# Substitutions in a nanobody against an ABM domain-containing protein

The target, an ABM domain-containing protein from Actinomycetes: MSTSQKFVQIVDFETDRIDEMRALAEEGEQGFAGREDAPKRRLVLRDRNRPDHYLVVVEFDSYEAAMRNSESEETGKFAQRMAALCTRPPTFTDCDVVDAAEF

The starting binder, a 126-residue nanobody: EVQLVESGGGVVQPGGSLRLSCAASGFTNNFHTMYWYRQAAGIERELIASIDFFDNADYVDSVKGRFTISRDNSENTMYLQMNSLRAEDTGLYYCARPRGFGATFENATPESMDYWGQGTLVTVSS

The predicted pose of the binder on its target:
Amino acid sequence: MSTSQKFVQIVDFETDRIDEMRALAEEGEQGFAGREDAPKRRLVLRDRNRPDHYLVVVEFDSYEAAMRNSESEETGKFAQRMAALCTRPPTFTDCDVVDAAEF
Amino acid sequence: EVQLVESGGGVVQPGGSLRLSCAASGFTNNFHTMYWYRQAAGIERELIASIDFFDNADYVDSVKGRFTISRDNSENTMYLQMNSLRAEDTGLYYCARPRGFGATFENATPESMDYWGQGTLVTVSS
């Protein structure tokens, strides 16, 4: 069982404008559609203990795909607009997937 | 084709000042954190400062109040203003960045950086 090629980026952000953030995310998905380096799965999580705090788990097929995505002009524009909706600068954590299971 | 080039190093006396520049080219967007590291002889590279896209800066304690990091996103250039220089500030100064958006200051290790400049030498001698 090898998941070392799969990659996850975790985005940690705070916002009081979540509806605008959701609309932005939907717009971004349309712009990234069909690209080989586009994210393959996304989960948006709301922290139950901190009402304006959210985490996003973004899955990519590989580290290289994620890096090409982050280097693209379109992703840069999306990240700027996302960060402008945050109450503090968002943070990003780059992770290799070391295990995964379905139950 | 991504390139980072430092400049501005030199020889100064204790208490002097220098301004370092890091010119970046080959990047398609500026939404990332940039970092300054330094390396004294026989020592590992040390993170000294970072600056994110919104100009939020972080510093190690040893340079707080003396060093100021800044960036000009329209010129793809980062700066390090070094004042009140001390002998222990002598070393090679590197700019660096990852391919990704960057880690938090406390988690930014040299191993997480994908692009490095060649370094610019700062010598503080009496």
């Amino acid at each position: 069982m090898s998941t070392s090629q799969k990659f996850v980026q975790i985005v940690d952000f705070e916002t009081d404008r979540i509806d605008e953030m959701r609309a932005l995310a939907e717009e971004g998905e349309q712009g990234f559609a069909g690209r080989e380096d586009a994210p393959k799965r996304r989960l948006v999580l709301r922290d139950r203990n901190r009402p304006d705090h959210y985490l996003v788990v973004v899955e990519f097929d590989s580290y290289e795909a994620a890096m090409r995505n982050s280097e693209s002009e379109e992703t840069g524009k999306f990240a700027q607009r996302m960060a402008a909706l945050c109450t503090r600068p968002p943070t990003f954590t780059d992770c290799d997937v070391v295990d995964a299971a379905e139950f | 084709e991504v390139q980072l080039v430092e400049s501005g190093g030199g020889v100064v006396q204790p208490g002097g000042s220098l301004r370092l520049s890091c010119a970046a080219s080959g990047f398609t967007n500026n939404f990332h954190t940039m970092y300054w590291y330094r390396q004294a002889a026989g020592i590992e590279r040390e993170l000294i400062a970072s600056i994110d896209f919104f100009d939020n800066a972080d510093y190690v304690d040893s340079v707080k109040g003396r060093f100021t990091i800044s960036r000009d996103n329209s010129e793809n250039t980062m700066y390090l203003q070094m004042n009140s220089l001390r002998a222990e500030d002598t070393g090679l100064y590197y700019c660096a960045r990852p391919r990704g958006f960057g880690a938090t200051f406390e988690n930014a290790t040299p191993e997480s950086m994908d692009y490095w400049g060649q370094g610019t030498l700062v010598t503080v001698s009496s």

The target site is largely helical, including acidic Glu64, Glu71 and Glu73 along with Met67, Ala79, Gln80 and Ala83. Strands contribute Gln9, Phe92 and Asp94. The binder meets it with three loops, CDR1, CDR2 and CDR3. Numbering is sequential along each chain and follows no antibody scheme.

All structures and binding effects here are computed, not measured. Each variant is compared with the baseline, the best design so far.

## Threonine 28 to serine

Problem: Does changing threonine 28 to serine in CDR1 compromise binding relative to the starting design?

Solution: Yes, it compromises predicted binding. Binder Thr28 hydrogen-bonds to the backbone of target Glu71. Serine keeps a hydroxyl, but the variant cannot be placed reliably, so the cause is uncertain.

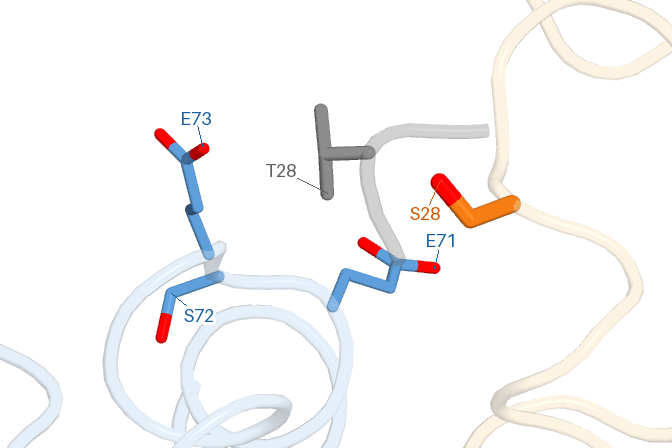
Threonine 28 (gray) to serine (orange), overlaid on the earlier pose, with target Glu71, Ser72 and Glu73 in blue. These views use one predicted model apiece and draw its polar contacts as dashes; some don't hold up in repeat predictions, and the text doesn't count them.

## Threonine 28 to lysine

Problem: True or false: changing threonine 28 to lysine would favor binding.

Solution: True, as modelled. The hydrogen bond to the backbone of target Glu71 gives way to glancing contact with Glu71 and Glu73. A positive charge plausibly suits these acidic neighbors. Lys28 joins the baseline.

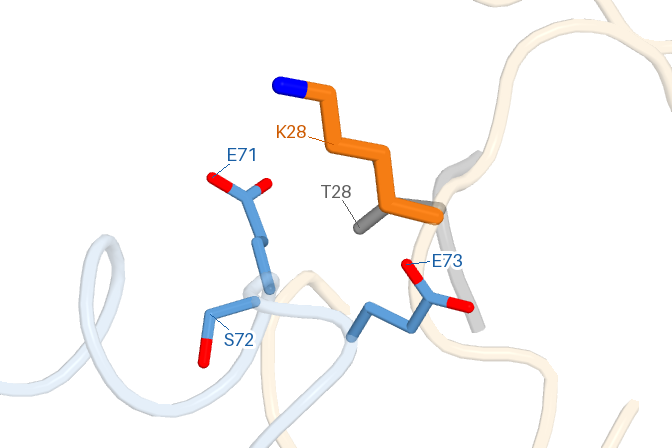
Threonine 28 to lysine, with target Glu71, Ser72 and Glu73.

## Aspartate 55 to glycine

Problem: Categorize aspartate 55 to glycine in CDR2: affinity-enhancing, affinity-reducing or affinity-neutral?

Solution: It is predicted to be affinity-enhancing. Neither residue holds a target contact, so contacts do not explain the gain. Shedding negative charge or freeing the loop's backbone may help. Gly55 is carried forward.

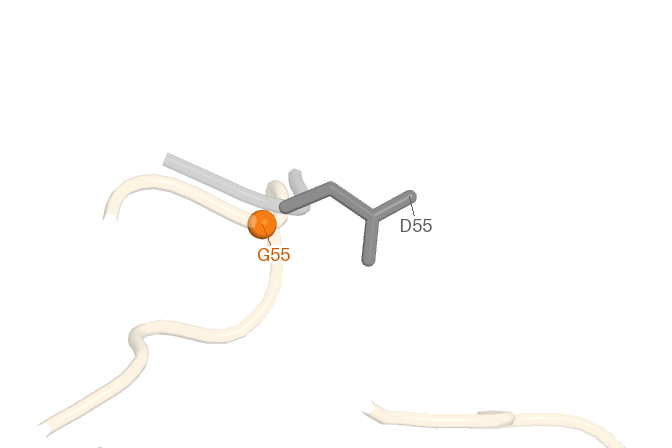
Aspartate 55 to glycine, with no target residue near enough to draw.

## Phenylalanine 53 to threonine

Problem: Does changing phenylalanine 53 to threonine in CDR2 do anything to binding at all?

Solution: Yes, it weakens computed binding. The ring rests against target Gln80, a contact the shorter threonine does not sustain. Binder Asn29 also loses hydrogen bonds to the backbone of target Glu71 and Ser72, packing against Glu71 instead, while binder Phe101 trades target Ser70 for Gln9.

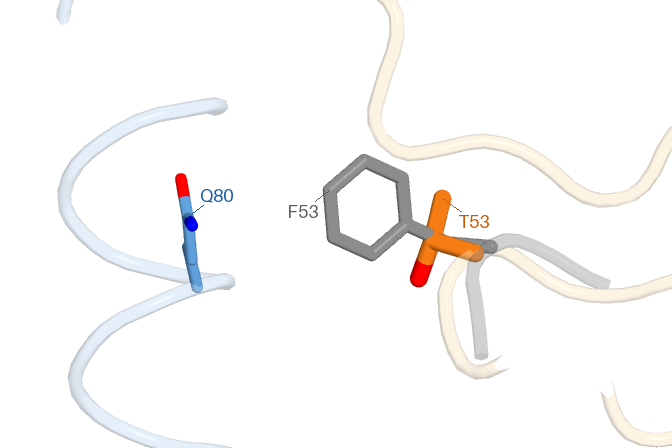
Phenylalanine 53 to threonine, with target Gln80.

## Phenylalanine 31 to tyrosine

Problem: Does changing phenylalanine 31 to tyrosine in CDR1 improve binding, or is it a liability?

Solution: It is a large predicted liability. Both rings nestle against target Ala79, Gln80, Ala83 and Phe92, so the contacts alone give no reason. Tyrosine's added hydroxyl may crowd this mostly nonpolar patch, or give up water without finding a new partner.

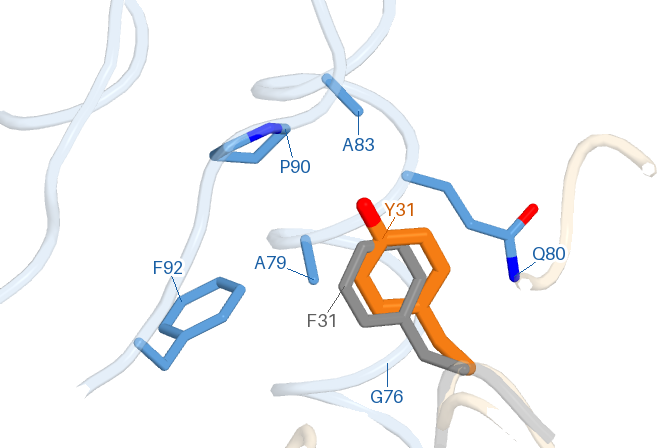
Phenylalanine 31 to tyrosine, with target Ala79, Gln80, Ala83 and Phe92.

## Phenylalanine 31 to asparagine

Problem: Does changing phenylalanine 31 to asparagine compromise binding relative to the baseline?

Solution: Yes, predicted binding suffers greatly, and no dependable pose emerges. A small polar amide probably cannot replace the ring against target Ala79, Gln80, Ala83 and Phe92. Together with the tyrosine result, this suggests a preference for a large, wholly nonpolar side chain.

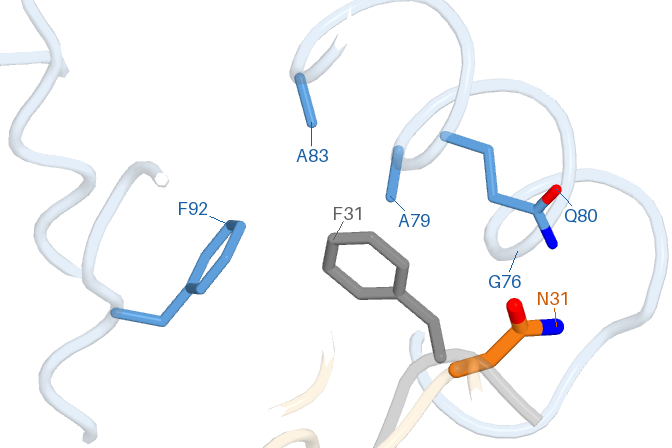
Phenylalanine 31 to asparagine, overlaid on the earlier pose, with target Ala79, Gln80, Ala83 and Phe92.

## Arginine 99 to proline

Problem: True or false: changing arginine 99 to proline in CDR3 would favor binding.

Solution: False; it is expected to disfavor binding strongly. Binder Arg99 forms salt bridges with target Glu64 and Glu71 and lies against Met67 and Glu71. The variant's placement is uncertain, but proline removes the charge and may also distort the loop.

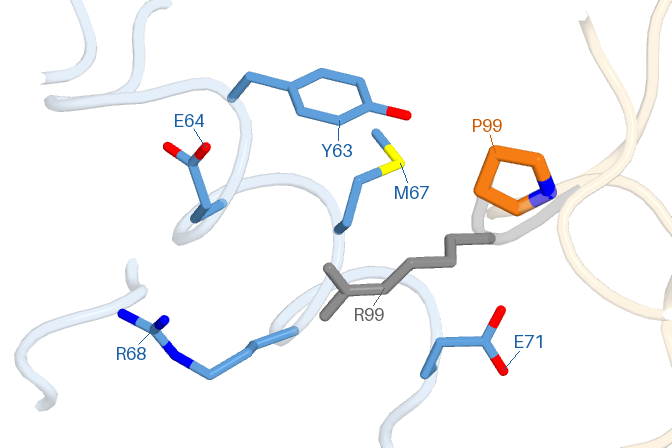
Arginine 99 to proline, with target Glu64, Met67 and Glu71.

## Phenylalanine 53 to valine

Problem: Is phenylalanine 53 to valine affinity-enhancing, affinity-reducing or affinity-neutral?

Solution: It is affinity-reducing in the prediction. Valine loses the ring's contact with target Gln80, although binder Phe101 gains one with target Gln9. Since nonpolar valine and polar threonine both fall short, the ring's reach seems to matter more than hydrophobicity alone.

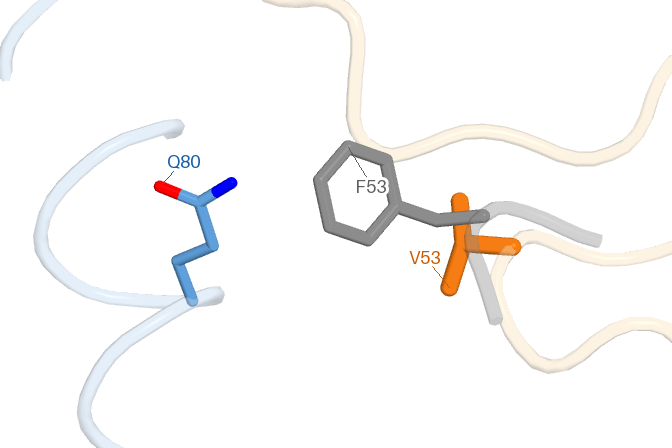
Phenylalanine 53 to valine, with target Gln80.

## Arginine 99 to histidine

Problem: Does changing arginine 99 to histidine affect binding at all?

Solution: Yes, it sharply weakens modelled binding. Histidine still touches target Met67 and hydrogen-bonds to Glu71 and, through its own backbone, Ser70, but both salt bridges vanish. Binder Asn29 and Tyr115 also lose hydrogen bonds to target Glu71. Shorter and mostly uncharged, histidine appears a poor match for the glutamate pair.

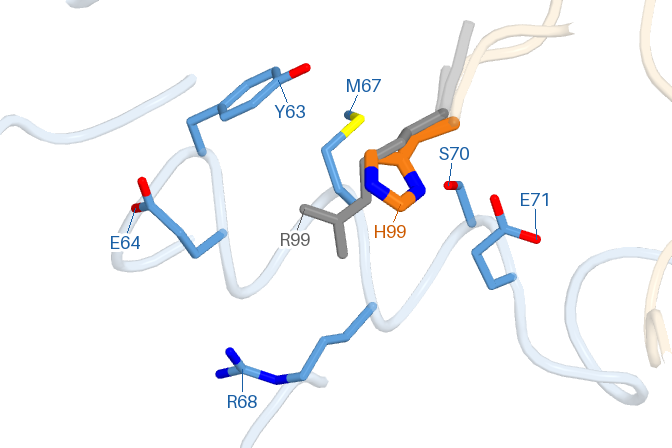
Arginine 99 to histidine, with target Glu64, Met67, Ser70 and Glu71.

## Phenylalanine 101 to isoleucine

Problem: Does changing phenylalanine 101 to isoleucine in CDR3 improve binding, or is it a liability?

Solution: It is computed to be a serious liability. The ring touches target Ser70, Thr75, Ala79 and Phe92. Isoleucine keeps only Phe92, adding packing and a backbone hydrogen bond with target Asp94.

Binder Phe54 gains contact with target Phe92, but binder Lys28, Phe31 and Tyr115 lose their links to target Glu73, Gln80 and Glu71, respectively. The cost may lie in this wider disturbance.

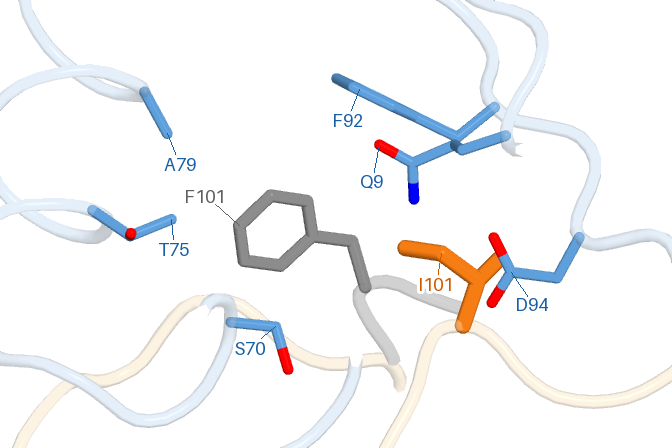
Phenylalanine 101 to isoleucine, with target Ser70, Thr75, Ala79, Phe92 and Asp94.

## Tyrosine 115 to histidine

Problem: Does changing tyrosine 115 to histidine in CDR3 compromise binding?

Solution: Yes, predicted binding falls steeply. Tyrosine hydrogen-bonds to target Glu71, whereas histidine makes no lasting contact, and binder Lys28 comes away from target Glu73. The smaller ring probably cannot span the distance to the glutamate.

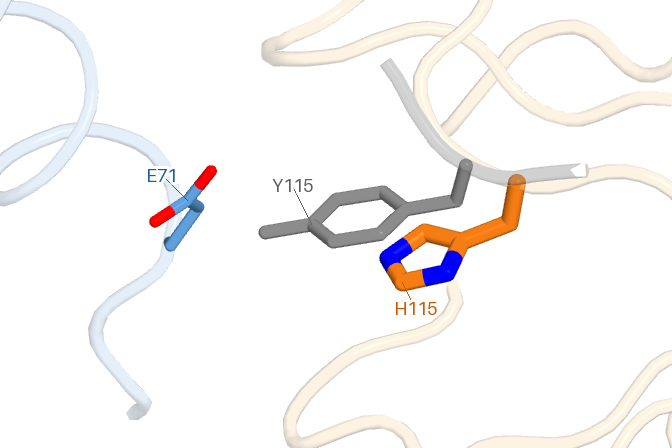
Tyrosine 115 to histidine, with target Glu71.

## Aspartate 114 to alanine

Problem: True or false: changing aspartate 114 to alanine in CDR3 would favor binding.

Solution: False; it is predicted to disfavor binding. Aspartate only grazes target Tyr63, alanine has no stable contact, and binder Phe101 picks up target Gln9. These small changes explain little; aspartate may help shape the loop.

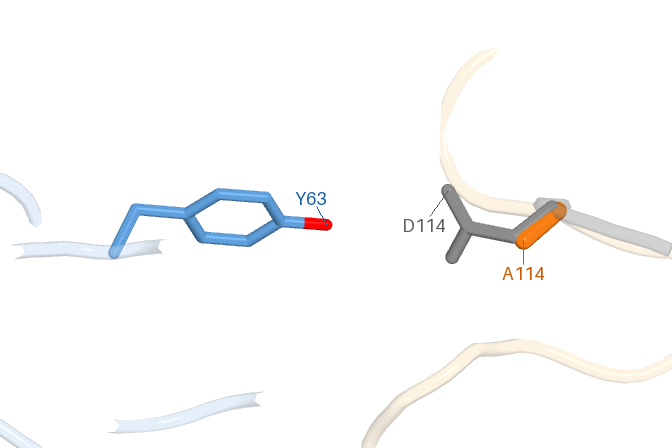
Aspartate 114 to alanine, with target Tyr63.

## Lysine 28 to threonine

Problem: Categorize lysine 28 to threonine: affinity-enhancing, affinity-reducing or affinity-neutral?

Solution: It is strongly affinity-reducing, as computed. In this baseline, lysine lies against target Glu73. Threonine gives that up and restores its hydrogen bond to the backbone of target Glu71. Positive charge again seems worth more than that bond.

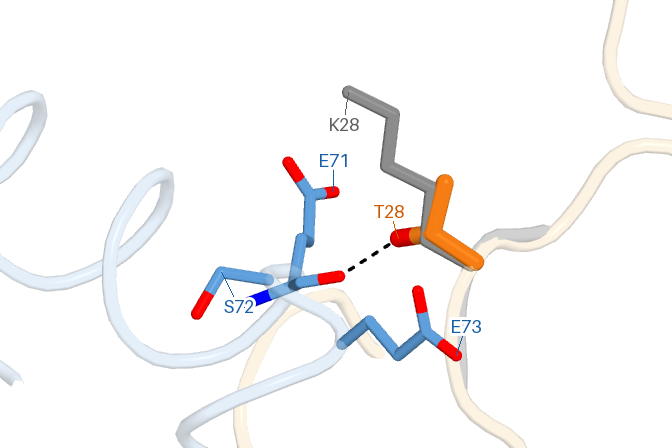
Lysine 28 to threonine, with target Glu71, Ser72 and Glu73.

## Asparagine 56 to glutamate

Problem: Does changing asparagine 56 to glutamate in CDR2 do anything to binding?

Solution: Yes, it weakens predicted binding. Both residues merely brush target Pro89, leaving the loss unexplained by contacts. Extra negative charge may be unwelcome against an already acidic site.

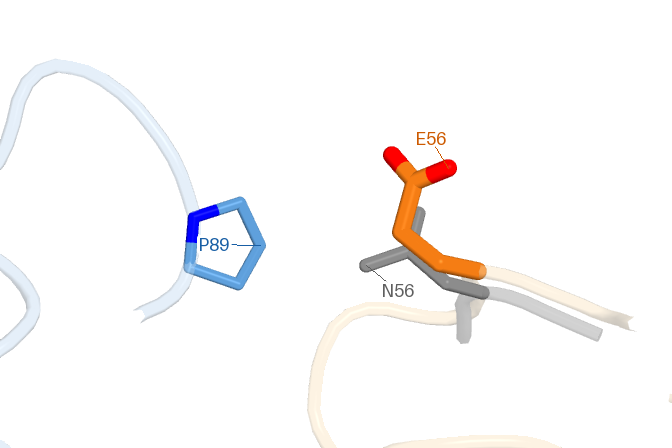
Asparagine 56 to glutamate, with target Pro89.

## Arginine 99 to serine

Problem: Does changing arginine 99 to serine improve binding, or is it a liability?

Solution: It is a major liability in the prediction. Serine keeps the packing against target Met67 and Glu71, and hydrogen-bonds to Glu71 and, through its own backbone, Ser70. It forms neither salt bridge. Proline, histidine and serine all point to a need for arginine's charge and length.

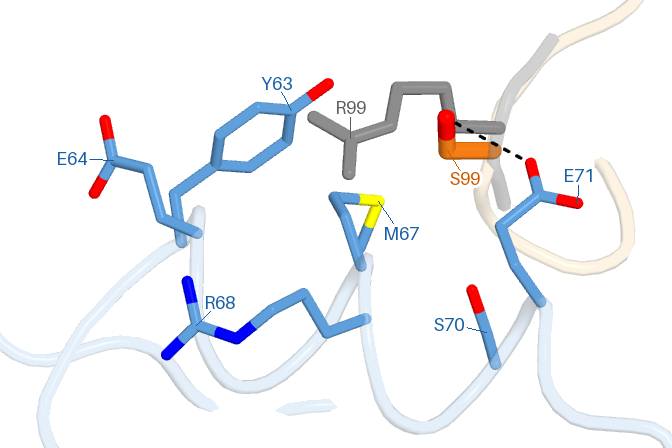
Arginine 99 to serine, with target Glu64, Met67, Ser70 and Glu71.

## Alanine 103 to valine

Problem: Does changing alanine 103 to valine in CDR3 compromise binding relative to the baseline?

Solution: No, it is a predicted improvement. Neither residue touches the target consistently, and binder Asn29 exchanges its hydrogen bond to the backbone of target Glu71 for packing. The contacts offer no clear cause, though branched valine may steady the loop. Val103 joins the baseline.

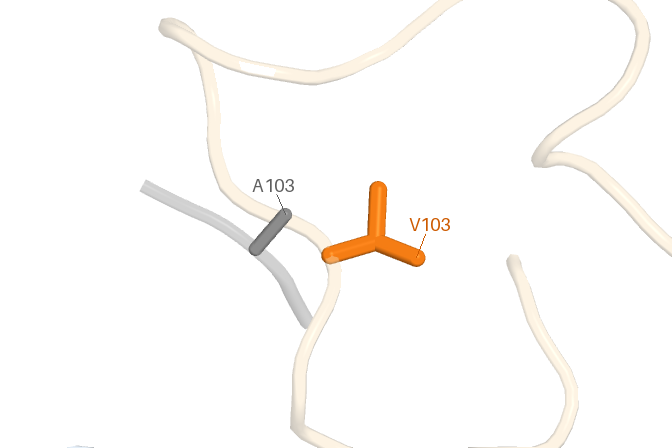
Alanine 103 to valine, with no target residue near enough to draw.

## Phenylalanine 101 to threonine

Problem: True or false: changing phenylalanine 101 to threonine would favor binding.

Solution: False; modelled binding is about the same. Threonine loses the packing against target Ser70 and Thr75, keeps Phe92 and hydrogen-bonds to Gln9. Binder His32 and the backbone of binder Arg99 also gain hydrogen bonds to target Ser70.

These polar contacts may compensate for the ring where isoleucine's do not, although the baseline now also includes Val103. The binder keeps Phe101.

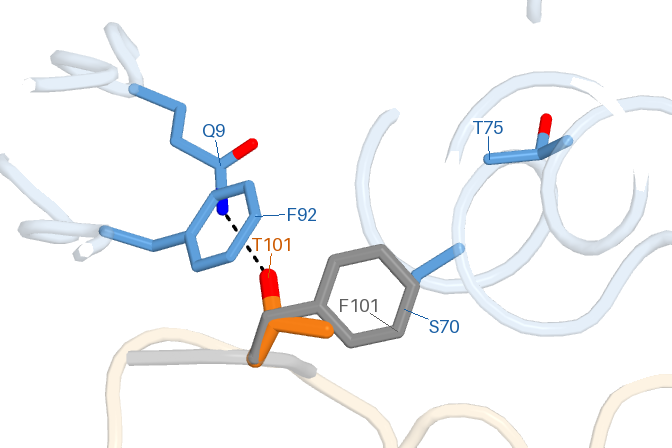
Phenylalanine 101 to threonine, with target Gln9, Ser70, Thr75 and Phe92.

## The resulting design

The best design in the series combines three substitutions: threonine 28 to lysine, aspartate 55 to glycine and alanine 103 to valine. It is predicted to bind far better than the start, and its interface is modelled with confidence.

Its sequence: EVQLVESGGGVVQPGGSLRLSCAASGFKNNFHTMYWYRQAAGIERELIASIDFFGNADYVDSVKGRFTISRDNSENTMYLQMNSLRAEDTGLYYCARPRGFGVTFENATPESMDYWGQGTLVTVSS

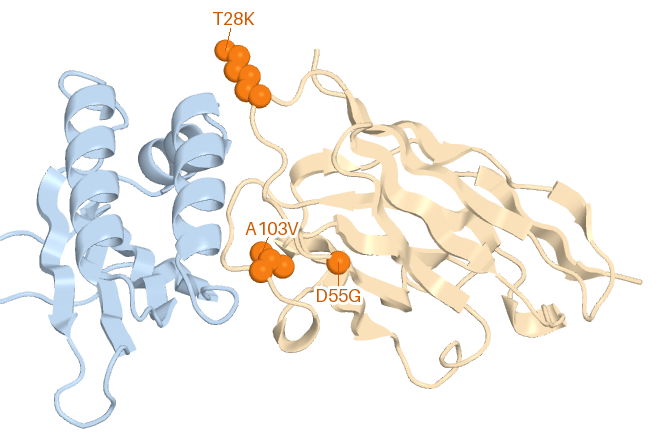
The final complex, with the target pale blue, the binder pale orange and the side chains that differ from the start as orange spheres.

## What this target wants from a binder

Against the target's glutamates, the predictions favor long side chains that bring positive charge or donate hydrogen bonds. Binder Arg99 pairs with target Glu64 and Glu71, binder Lys28 lies against target Glu73, and binder Tyr115 bonds to target Glu71.

They also favor phenylalanine at binder position 31, against target Ala79, Gln80, Ala83 and Phe92, and at position 53, against target Gln80. Position 101 accepts phenylalanine or a hydrogen-bonding threonine. Binder Gly55, Val103 and Asp114 are preferred despite little or no contact. Binder Asn29, Phe54 and Gly102 contribute contacts too, but no variant tests them.

The predictions argue most strongly against losing the positive charge at binder position 28 or 99, adding polarity at 31, or placing isoleucine at 101 or histidine at 115. They also discourage a small side chain at 53, glutamate at 56 and alanine at 114.